A lone phenylalanine is the only aromatic residue in an otherwise largely polar and charged site on the target, a resolvase/invertase-type recombinase catalytic domain-containing protein from Bacteroidota. The sequence used, possibly a single domain of that protein, was: MAINKYHQVGEIDNVRCSIVEQSIDSKRAEFLKSVLTLNGYEVVVAQKSDDAFDVGVTDLLFNIQMAIYGRYLKTKEGKVITPEEWKRMA

The binder was a nanobody, with this starting sequence: QVQLVESGGGLAKPGGSLRLSCVATGTDFSILYGGWYRQAPGKDRELVAEITRSGRTKYADSVKGRFTISRDDAKNAVYLQMSDLKSEDTAVYYCNIIVFIRRPRGDDISNYWGQGTRVTVSS

Here is the predicted structure of the unmutated complex.
Amino acid sequence: MAINKYHQVGEIDNVRCSIVEQSIDSKRAEFLKSVLTLNGYEVVVAQKSDDAFDVGVTDLLFNIQMAIYGRYLKTKEGKVITPEEWKRMA
Amino acid sequence: QVQLVESGGGLAKPGGSLRLSCVATGTDFSILYGGWYRQAPGKDRELVAEITRSGRTKYADSVKGRFTISRDDAKNAVYLQMSDLKSEDTAVYYCNIIVFIRRPRGDDISNYWGQGTRVTVSS
Repeated sequence: MAINKYHQVGEIDNVRCSIVEQSIDSKRAEFLKSVLTLNGYEVVVAQKSDDAFDVGVTDLLFNIQMAIYGRYLKTKEGKVITPEEWKRMA
Repeated sequence: QVQLVESGGGLAKPGGSLRLSCVATGTDFSILYGGWYRQAPGKDRELVAEITRSGRTKYADSVKGRFTISRDDAKNAVYLQMSDLKSEDTAVYYCNIIVFIRRPRGDDISNYWGQGTRVTVSS
């Protein structure tokens, strides 16, 4: 089932996390950090190389598909982030 | 905390050159990304040039071959060398820096924007 494919638990910077995205650039990583923090999650960011980062949240039940479809993630202006906007924003 | 100081803007004639500087100051950080954006009156802000930590660059089509972005990690600086300036280059230029900050309570990634420096190219 595609939802289970997006719910991964692992370690980021020696912290057990729900993994949000891996091997992303600094702009995407900063966007994820900002949006997830705004929406009440504790975010962990690890640099894997000069230009690659992993991002997770400490809420081990977090599932990005469920958050997006459930309309729980909002911008600073209070606008709901759609799946299309999630993929384009960075 | 990280603070940015932008400099190098001003008035130039067509065909002239200017060098913009963006210097970041603070403790226990490294620059992951540097970018220069510009906004002309009545227009949206647009990317001009960017450079990653590994040195990969990207330029807007309108400035390729005329502008060069660079970084100096020893000085925590990002530069934009602007050559062969044209009237359409007139805008406010903004430095954008993404930094990785080491902290005892966990590392952080943060975005900073400069306040802008005006570039005017007029005959």

Residues are numbered sequentially along each chain, not by an antibody convention. All structures and effects on binding described here were computed, and however plausible, none was measured.

The site comprised a helix bearing the target's S26, K27, A29, E30 and K33, strands bearing V45, Q47 and F53, and loops bearing the acidic D13, E42, D50 and D51. The nanobody's CDR1 lay against S26, K27 and F53, its CDR2 met K27, D50 and D51, and its CDR3 covered the helix and reached the strands.

The first design, I to Y at position 109 in CDR3, was a far poorer predicted binder than the start. The isoleucine had nestled against the target's S26, A29, E30, K33 and V45, whereas the tyrosine variant could not be placed on the target with confidence. A large, flat ring may not fit this space between helix and strand.

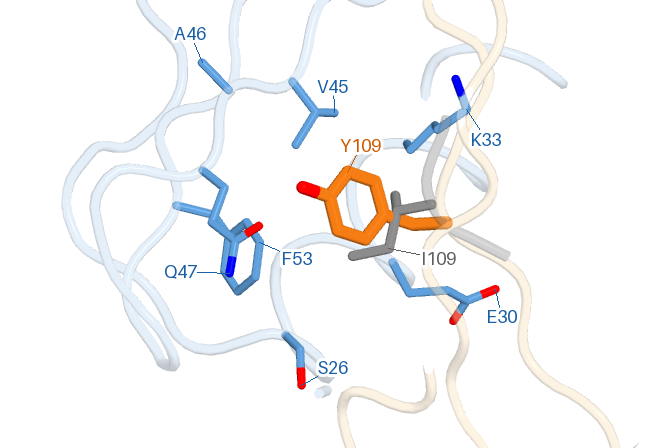
I to Y at position 109 near the target's S26, E30, K33 and V45, with the old side chain gray, the new one orange and target residues blue. These views use one predicted model apiece and draw its polar contacts as dashes; the text counts only contacts that most of the models share.

Replacing R with Y at position 53 in CDR2 left predicted binding about the same, and the starting design was retained. Like the arginine, the tyrosine rested on the target's D50 and made a backbone hydrogen bond to D51, which needs no particular side chain. Elsewhere, the binder's Y37 gained a hydrogen bond to the target's K27, while I109 lost touch with the target's S26.

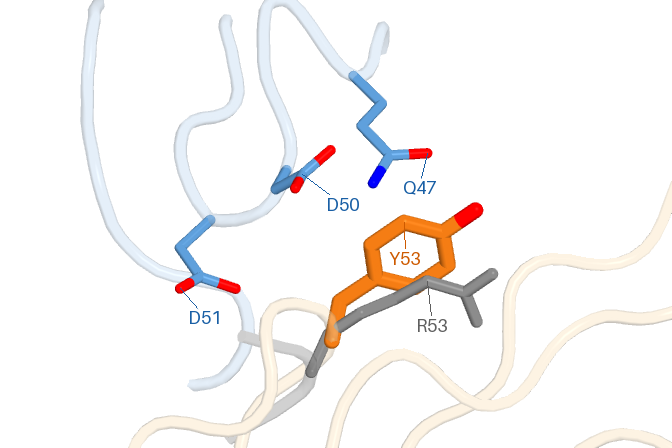
R to Y at position 53, with the target's Q47, D50 and D51.

T to R at position 52, also in CDR2, gave a poorer predicted binder. The threonine's hydrogen bond to the target's D51 gave way to salt bridges with D25 and D51, and the binder's N111 gained a hydrogen bond to the target's E30. However, the binder's R53 and S54 lost their hydrogen bonds to D51. The long arginine apparently satisfied the aspartate at the expense of the loop's close fit around it.

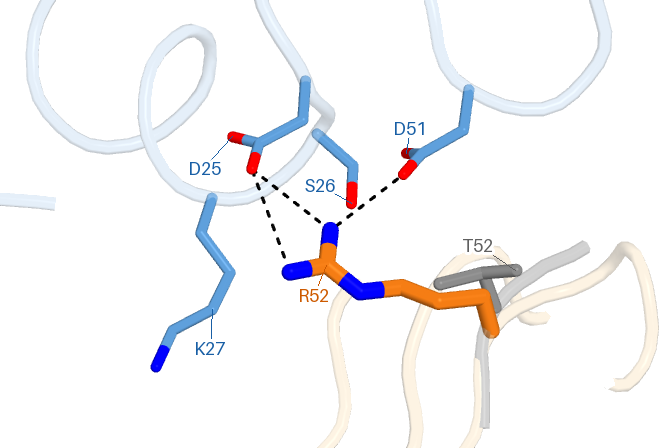
T to R at position 52, with the target's D25, K27 and D51.

With N to R at position 111 in CDR3, the nanobody became a better predicted binder. The asparagine had merely lain against the target's E30. The arginine kept that packing and added a salt bridge, probably because it had both the reach and the charge to pair with the glutamate. This became the best design so far.

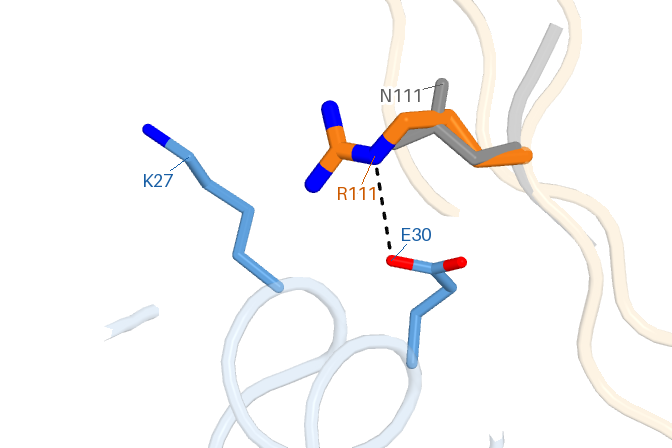
N to R at position 111, with the target's K27 and E30.

The next design combined S to T at position 54 with D to V at position 108, and was a much poorer predicted binder. In CDR2, S54 had hydrogen-bonded to the target's D51 through both backbone and side chain, and in CDR3, D108 had formed a salt bridge with the target's K33. No reliable binding mode emerged for the variant, and the effects of the two replacements could not be separated.

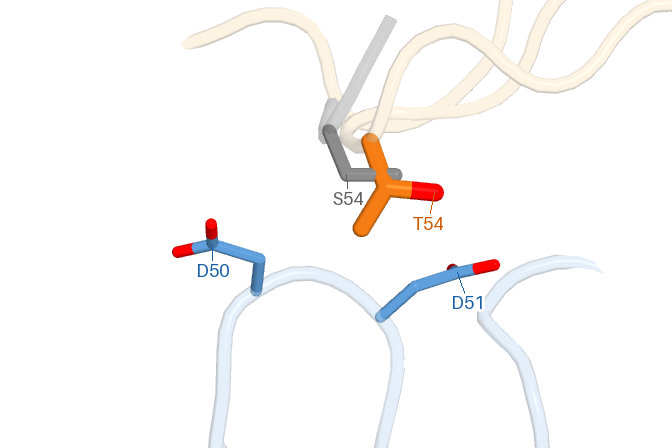
S to T at position 54, with the target's D50 and D51.

Y to D at position 33 in CDR1 produced a far poorer predicted binder. The tyrosine had packed against the target's K27, and with aspartate the model found no convincing complex. Although an acid might seem a natural partner for lysine, the binder's E50 already filled that role. The ring probably supplied a surface for the lysine's hydrocarbon stem that a short, charged side chain could not.

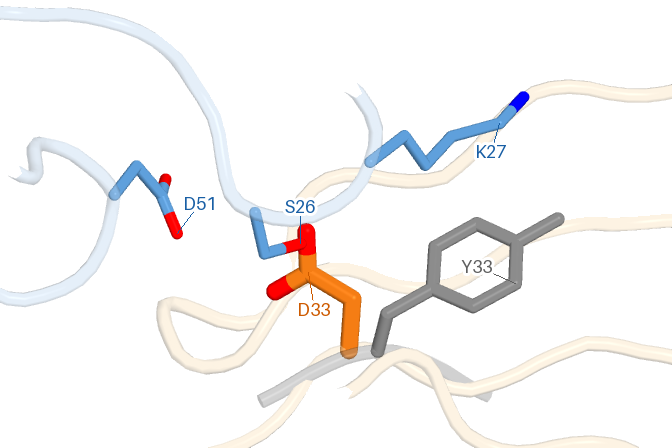
Y to D at position 33, overlaid on the earlier design's pose, with the target's S26, K27 and D51.

Together, S to H at position 54 and D to L at position 107 made a substantially poorer predicted binder. In CDR3, the leucine removed a negative charge from beside the target's D13 but only grazed V45. The histidine packed against and hydrogen-bonded to the target's D50 instead of D51, while the binder's T52 and R53 lost their holds on these aspartates. This pattern suggested a disturbed CDR2, although neither replacement was tested alone.

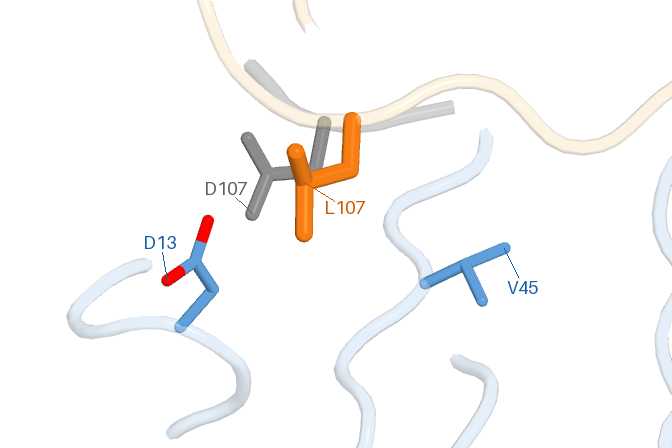
D to L at position 107, with the target's D13 and V45.

F to Y at position 100 in CDR3 yielded neither a better nor a poorer predicted binder, and was not kept. Both rings lay against the target's Q47 and F53, so the added hydroxyl seemed to be tolerated without contributing much.

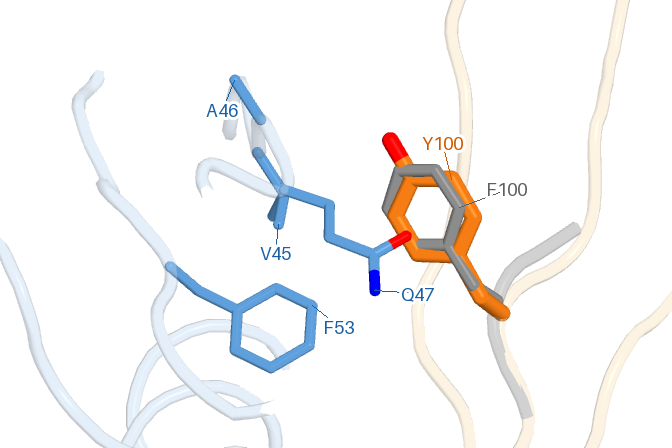
F to Y at position 100, with the target's V45, Q47 and F53.

A design carrying D to R at position 107 and S to D at position 110, both in CDR3, was a better predicted binder. The arginine made only glancing contact with the target's D13 and V45, but it removed the pairing of like charges with D13. Where the serine had just brushed the target's E30, the new aspartate formed a salt bridge with K33. The binder's F100 meanwhile lost contact with the target's F53. Either improvement in charge matching could have been responsible, and both replacements joined R111 in the best design so far.

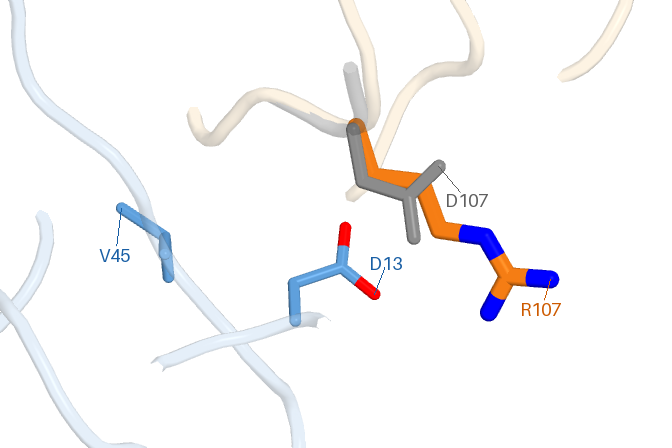
D to R at position 107, with the target's D13 and V45.

S to N at position 54, paired with D to W at position 110, resulted in a far poorer predicted binder. The asparagine held no lasting contact with the target, and the binder's T52 and R53 also lost their hydrogen bonds to the target's D51. The tryptophan gave up the salt bridge to the target's K33 and only skimmed that residue and E30. Polar contacts thus failed in two places, and either loss may have mattered.

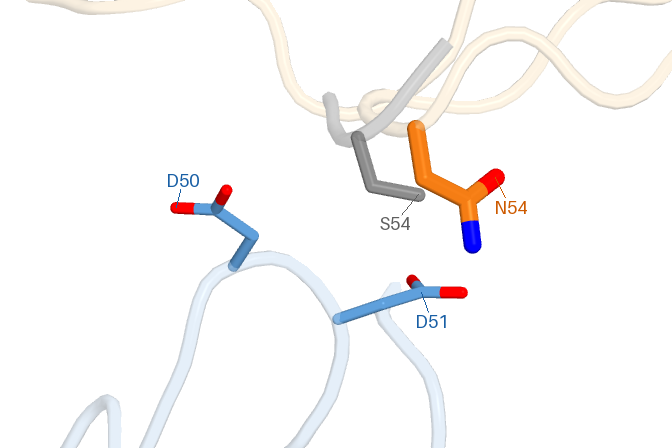
S to N at position 54, with the target's D50 and D51.

Combining F to Y at position 100 with R to N at position 105 in CDR3 gave a poorer predicted binder. The phenylalanine had packed on the target's V45 and Q47; the tyrosine stayed against Q47 and hydrogen-bonded to the backbone of both. The binder's R56 also gained a salt bridge with the target's D51. The asparagine, however, lost the arginine's salt bridge to the target's E42 and found no stable partner. Since the tyrosine had been neutral in an earlier background, that loss was the likelier cause.

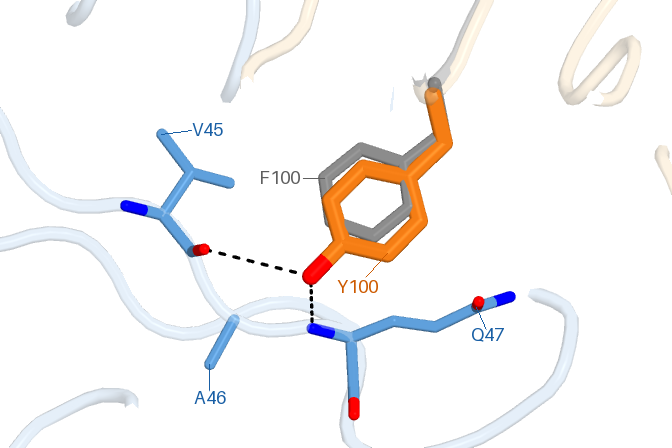
F to Y at position 100, with the target's V45, A46 and Q47.

The design with I to L at position 98 in CDR3 was a poorer predicted binder. Both isomers packed against the target's S26, K27 and E30, so the contacts did not explain the difference. Isoleucine's branch close to the backbone may have suited the local shape better.

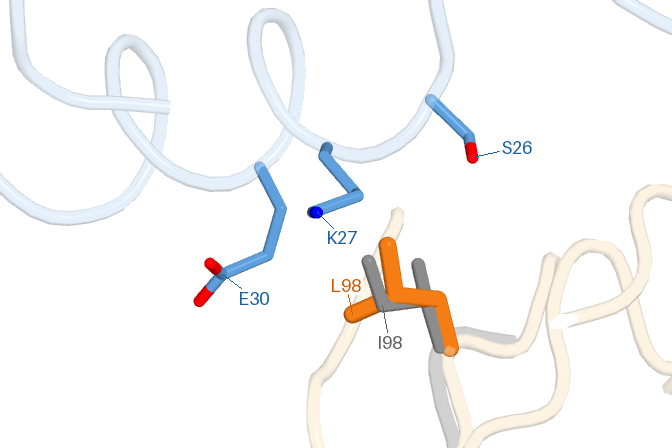
I to L at position 98, with the target's S26, K27 and E30.

After R to N at position 56 in CDR2, the nanobody was a comparable predicted binder, and the arginine stayed. Each side chain made only marginal contact with the target's D51, consistent with a position at the rim of the interface.

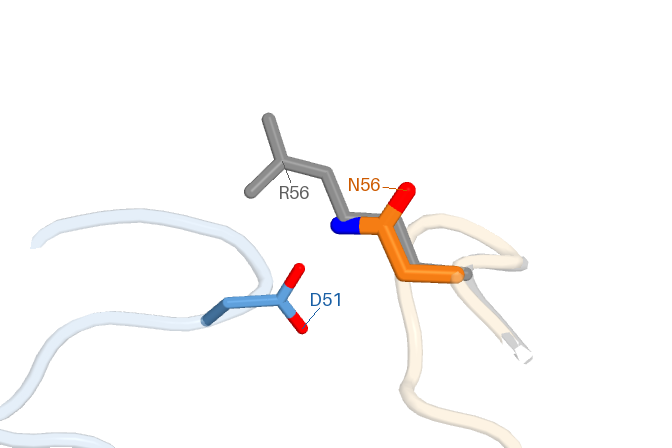
R to N at position 56, with the target's D51.

I to V at position 109 made for a poorer predicted binder. The valine still packed on the target's E30 and V45, and its backbone hydrogen-bonded to K33, but the isoleucine's packing on S26, A29 and K33 was gone. Although the binder's D108 now leaned on that lysine, the shorter side chain presumably left the space underfilled.

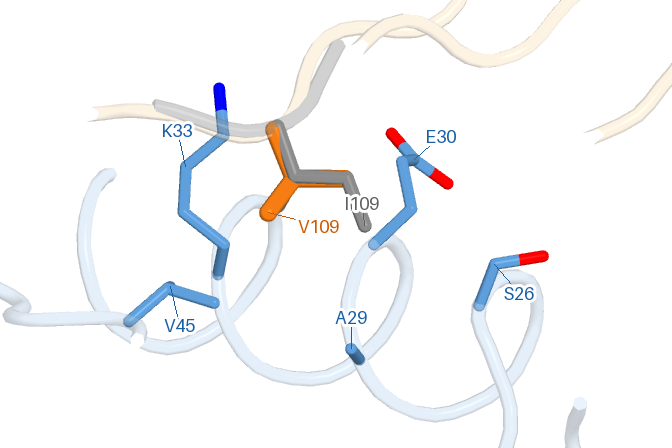
I to V at position 109, with the target's S26, A29, E30, K33 and V45.

Exchanging D for T at position 108 gave a better predicted binder. The aspartate's salt bridge to the target's K33 disappeared, and the threonine only lightly touched K33 and V45, so the contacts offered no direct explanation. Possibly, with the binder's D110 already paired to the lysine, a second acid nearby had become more costly than useful. T108 was carried forward in the best design so far.

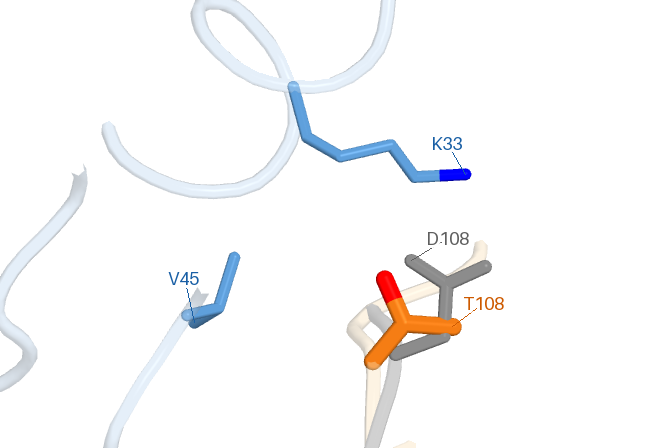
D to T at position 108, with the target's K33 and V45.

R to S at position 105 and R to V at position 107 together gave a poorer predicted binder. The serine lost the salt bridge to the target's E42 and made no persistent contact, while the valine, like the arginine before it, only grazed the target's D13 and V45. This again pointed to the E42 pairing, though the design also shed a positive charge near D13.

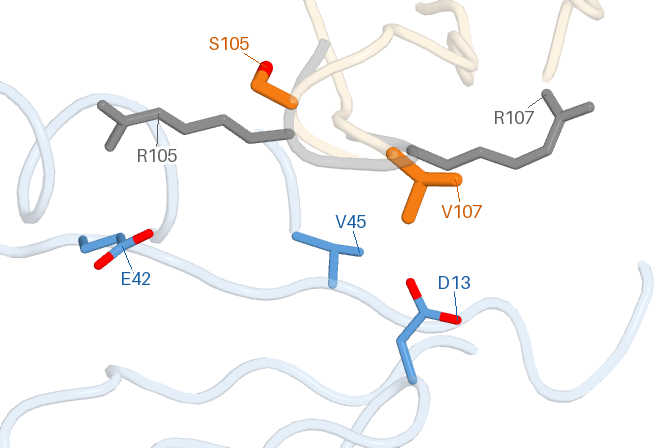
R to S at position 105 and R to V at position 107, with the target's D13, E42 and V45.

When I to L at position 98 was joined by D to Q at position 110, the result was a far poorer predicted binder. The leucine kept the target's S26 and E30 but lost K27, and the glutamine reduced the salt bridge with the target's K33 to a hydrogen bond. The whole nanobody shifted, separating its L32, T52 and R53 from the target's S26, D51 and D50, respectively. Leucine alone had cost less in an earlier background, suggesting that the missing charge added to the damage.

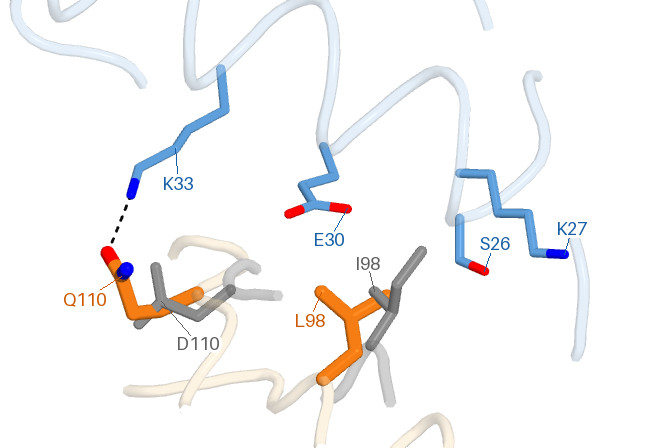
I to L at position 98 and D to Q at position 110, with the target's S26, K27, E30 and K33.

I to H at position 109 gave a much poorer predicted binder. The isoleucine had packed on the target's S26, A29, E30, K33 and V45 and made a backbone hydrogen bond to K33, whereas the histidine variant had no dependable placement. Taken with tyrosine and valine, this suggested a space that required an aliphatic side chain of closely matched size.

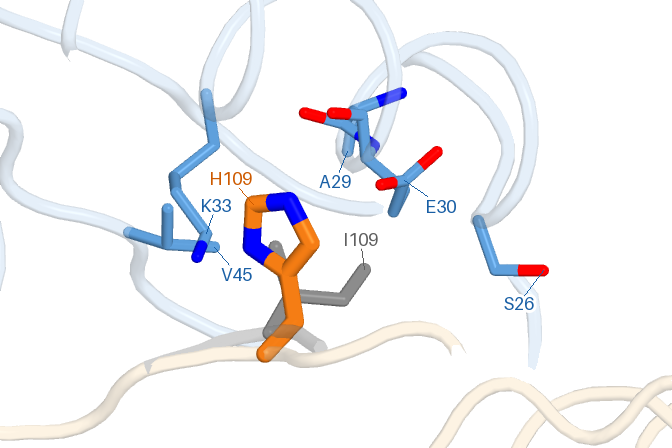
I to H at position 109, overlaid on the earlier design's pose, with the target's S26, A29, E30, K33 and V45.

The best design overall carried four CDR3 replacements: D to R at position 107, D to T at position 108, S to D at position 110 and N to R at position 111. It was a far better predicted binder than the start, with a confidently modelled interface. Its sequence was: QVQLVESGGGLAKPGGSLRLSCVATGTDFSILYGGWYRQAPGKDRELVAEITRSGRTKYADSVKGRFTISRDDAKNAVYLQMSDLKSEDTAVYYCNIIVFIRRPRGRTIDRYWGQGTRVTVSS

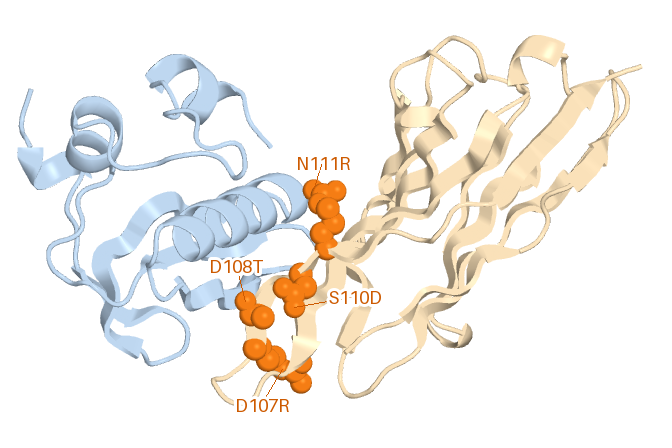
The final complex, with the target pale blue, the binder pale orange and the side chains that differ from the start shown as orange spheres.

Overall, the predictions favored closely fitted packing on the target's helix, surrounded by matched charges. The packing came from the binder's I98 and I109, from Y33 against the target's K27, and from L32 and F100, which reached the strands. The charges paired the binder's R111 with the target's E30, D110 with K33, R105 with E42 and E50 with K27. At the target's D51, the favored arrangement was the small hydroxyl-bearing pair T52 and S54, although position 54 was only ever changed alongside another. Positions 107 and 108 did best without acids, and positions 53, 56 and 100 each tolerated a replacement. The predictions argued against rings or a shorter side chain at 109, leucine at 98, aspartate at 33, and bulkier CDR2 residues that gained a contact while breaking the hydrogen bonds around the target's D51.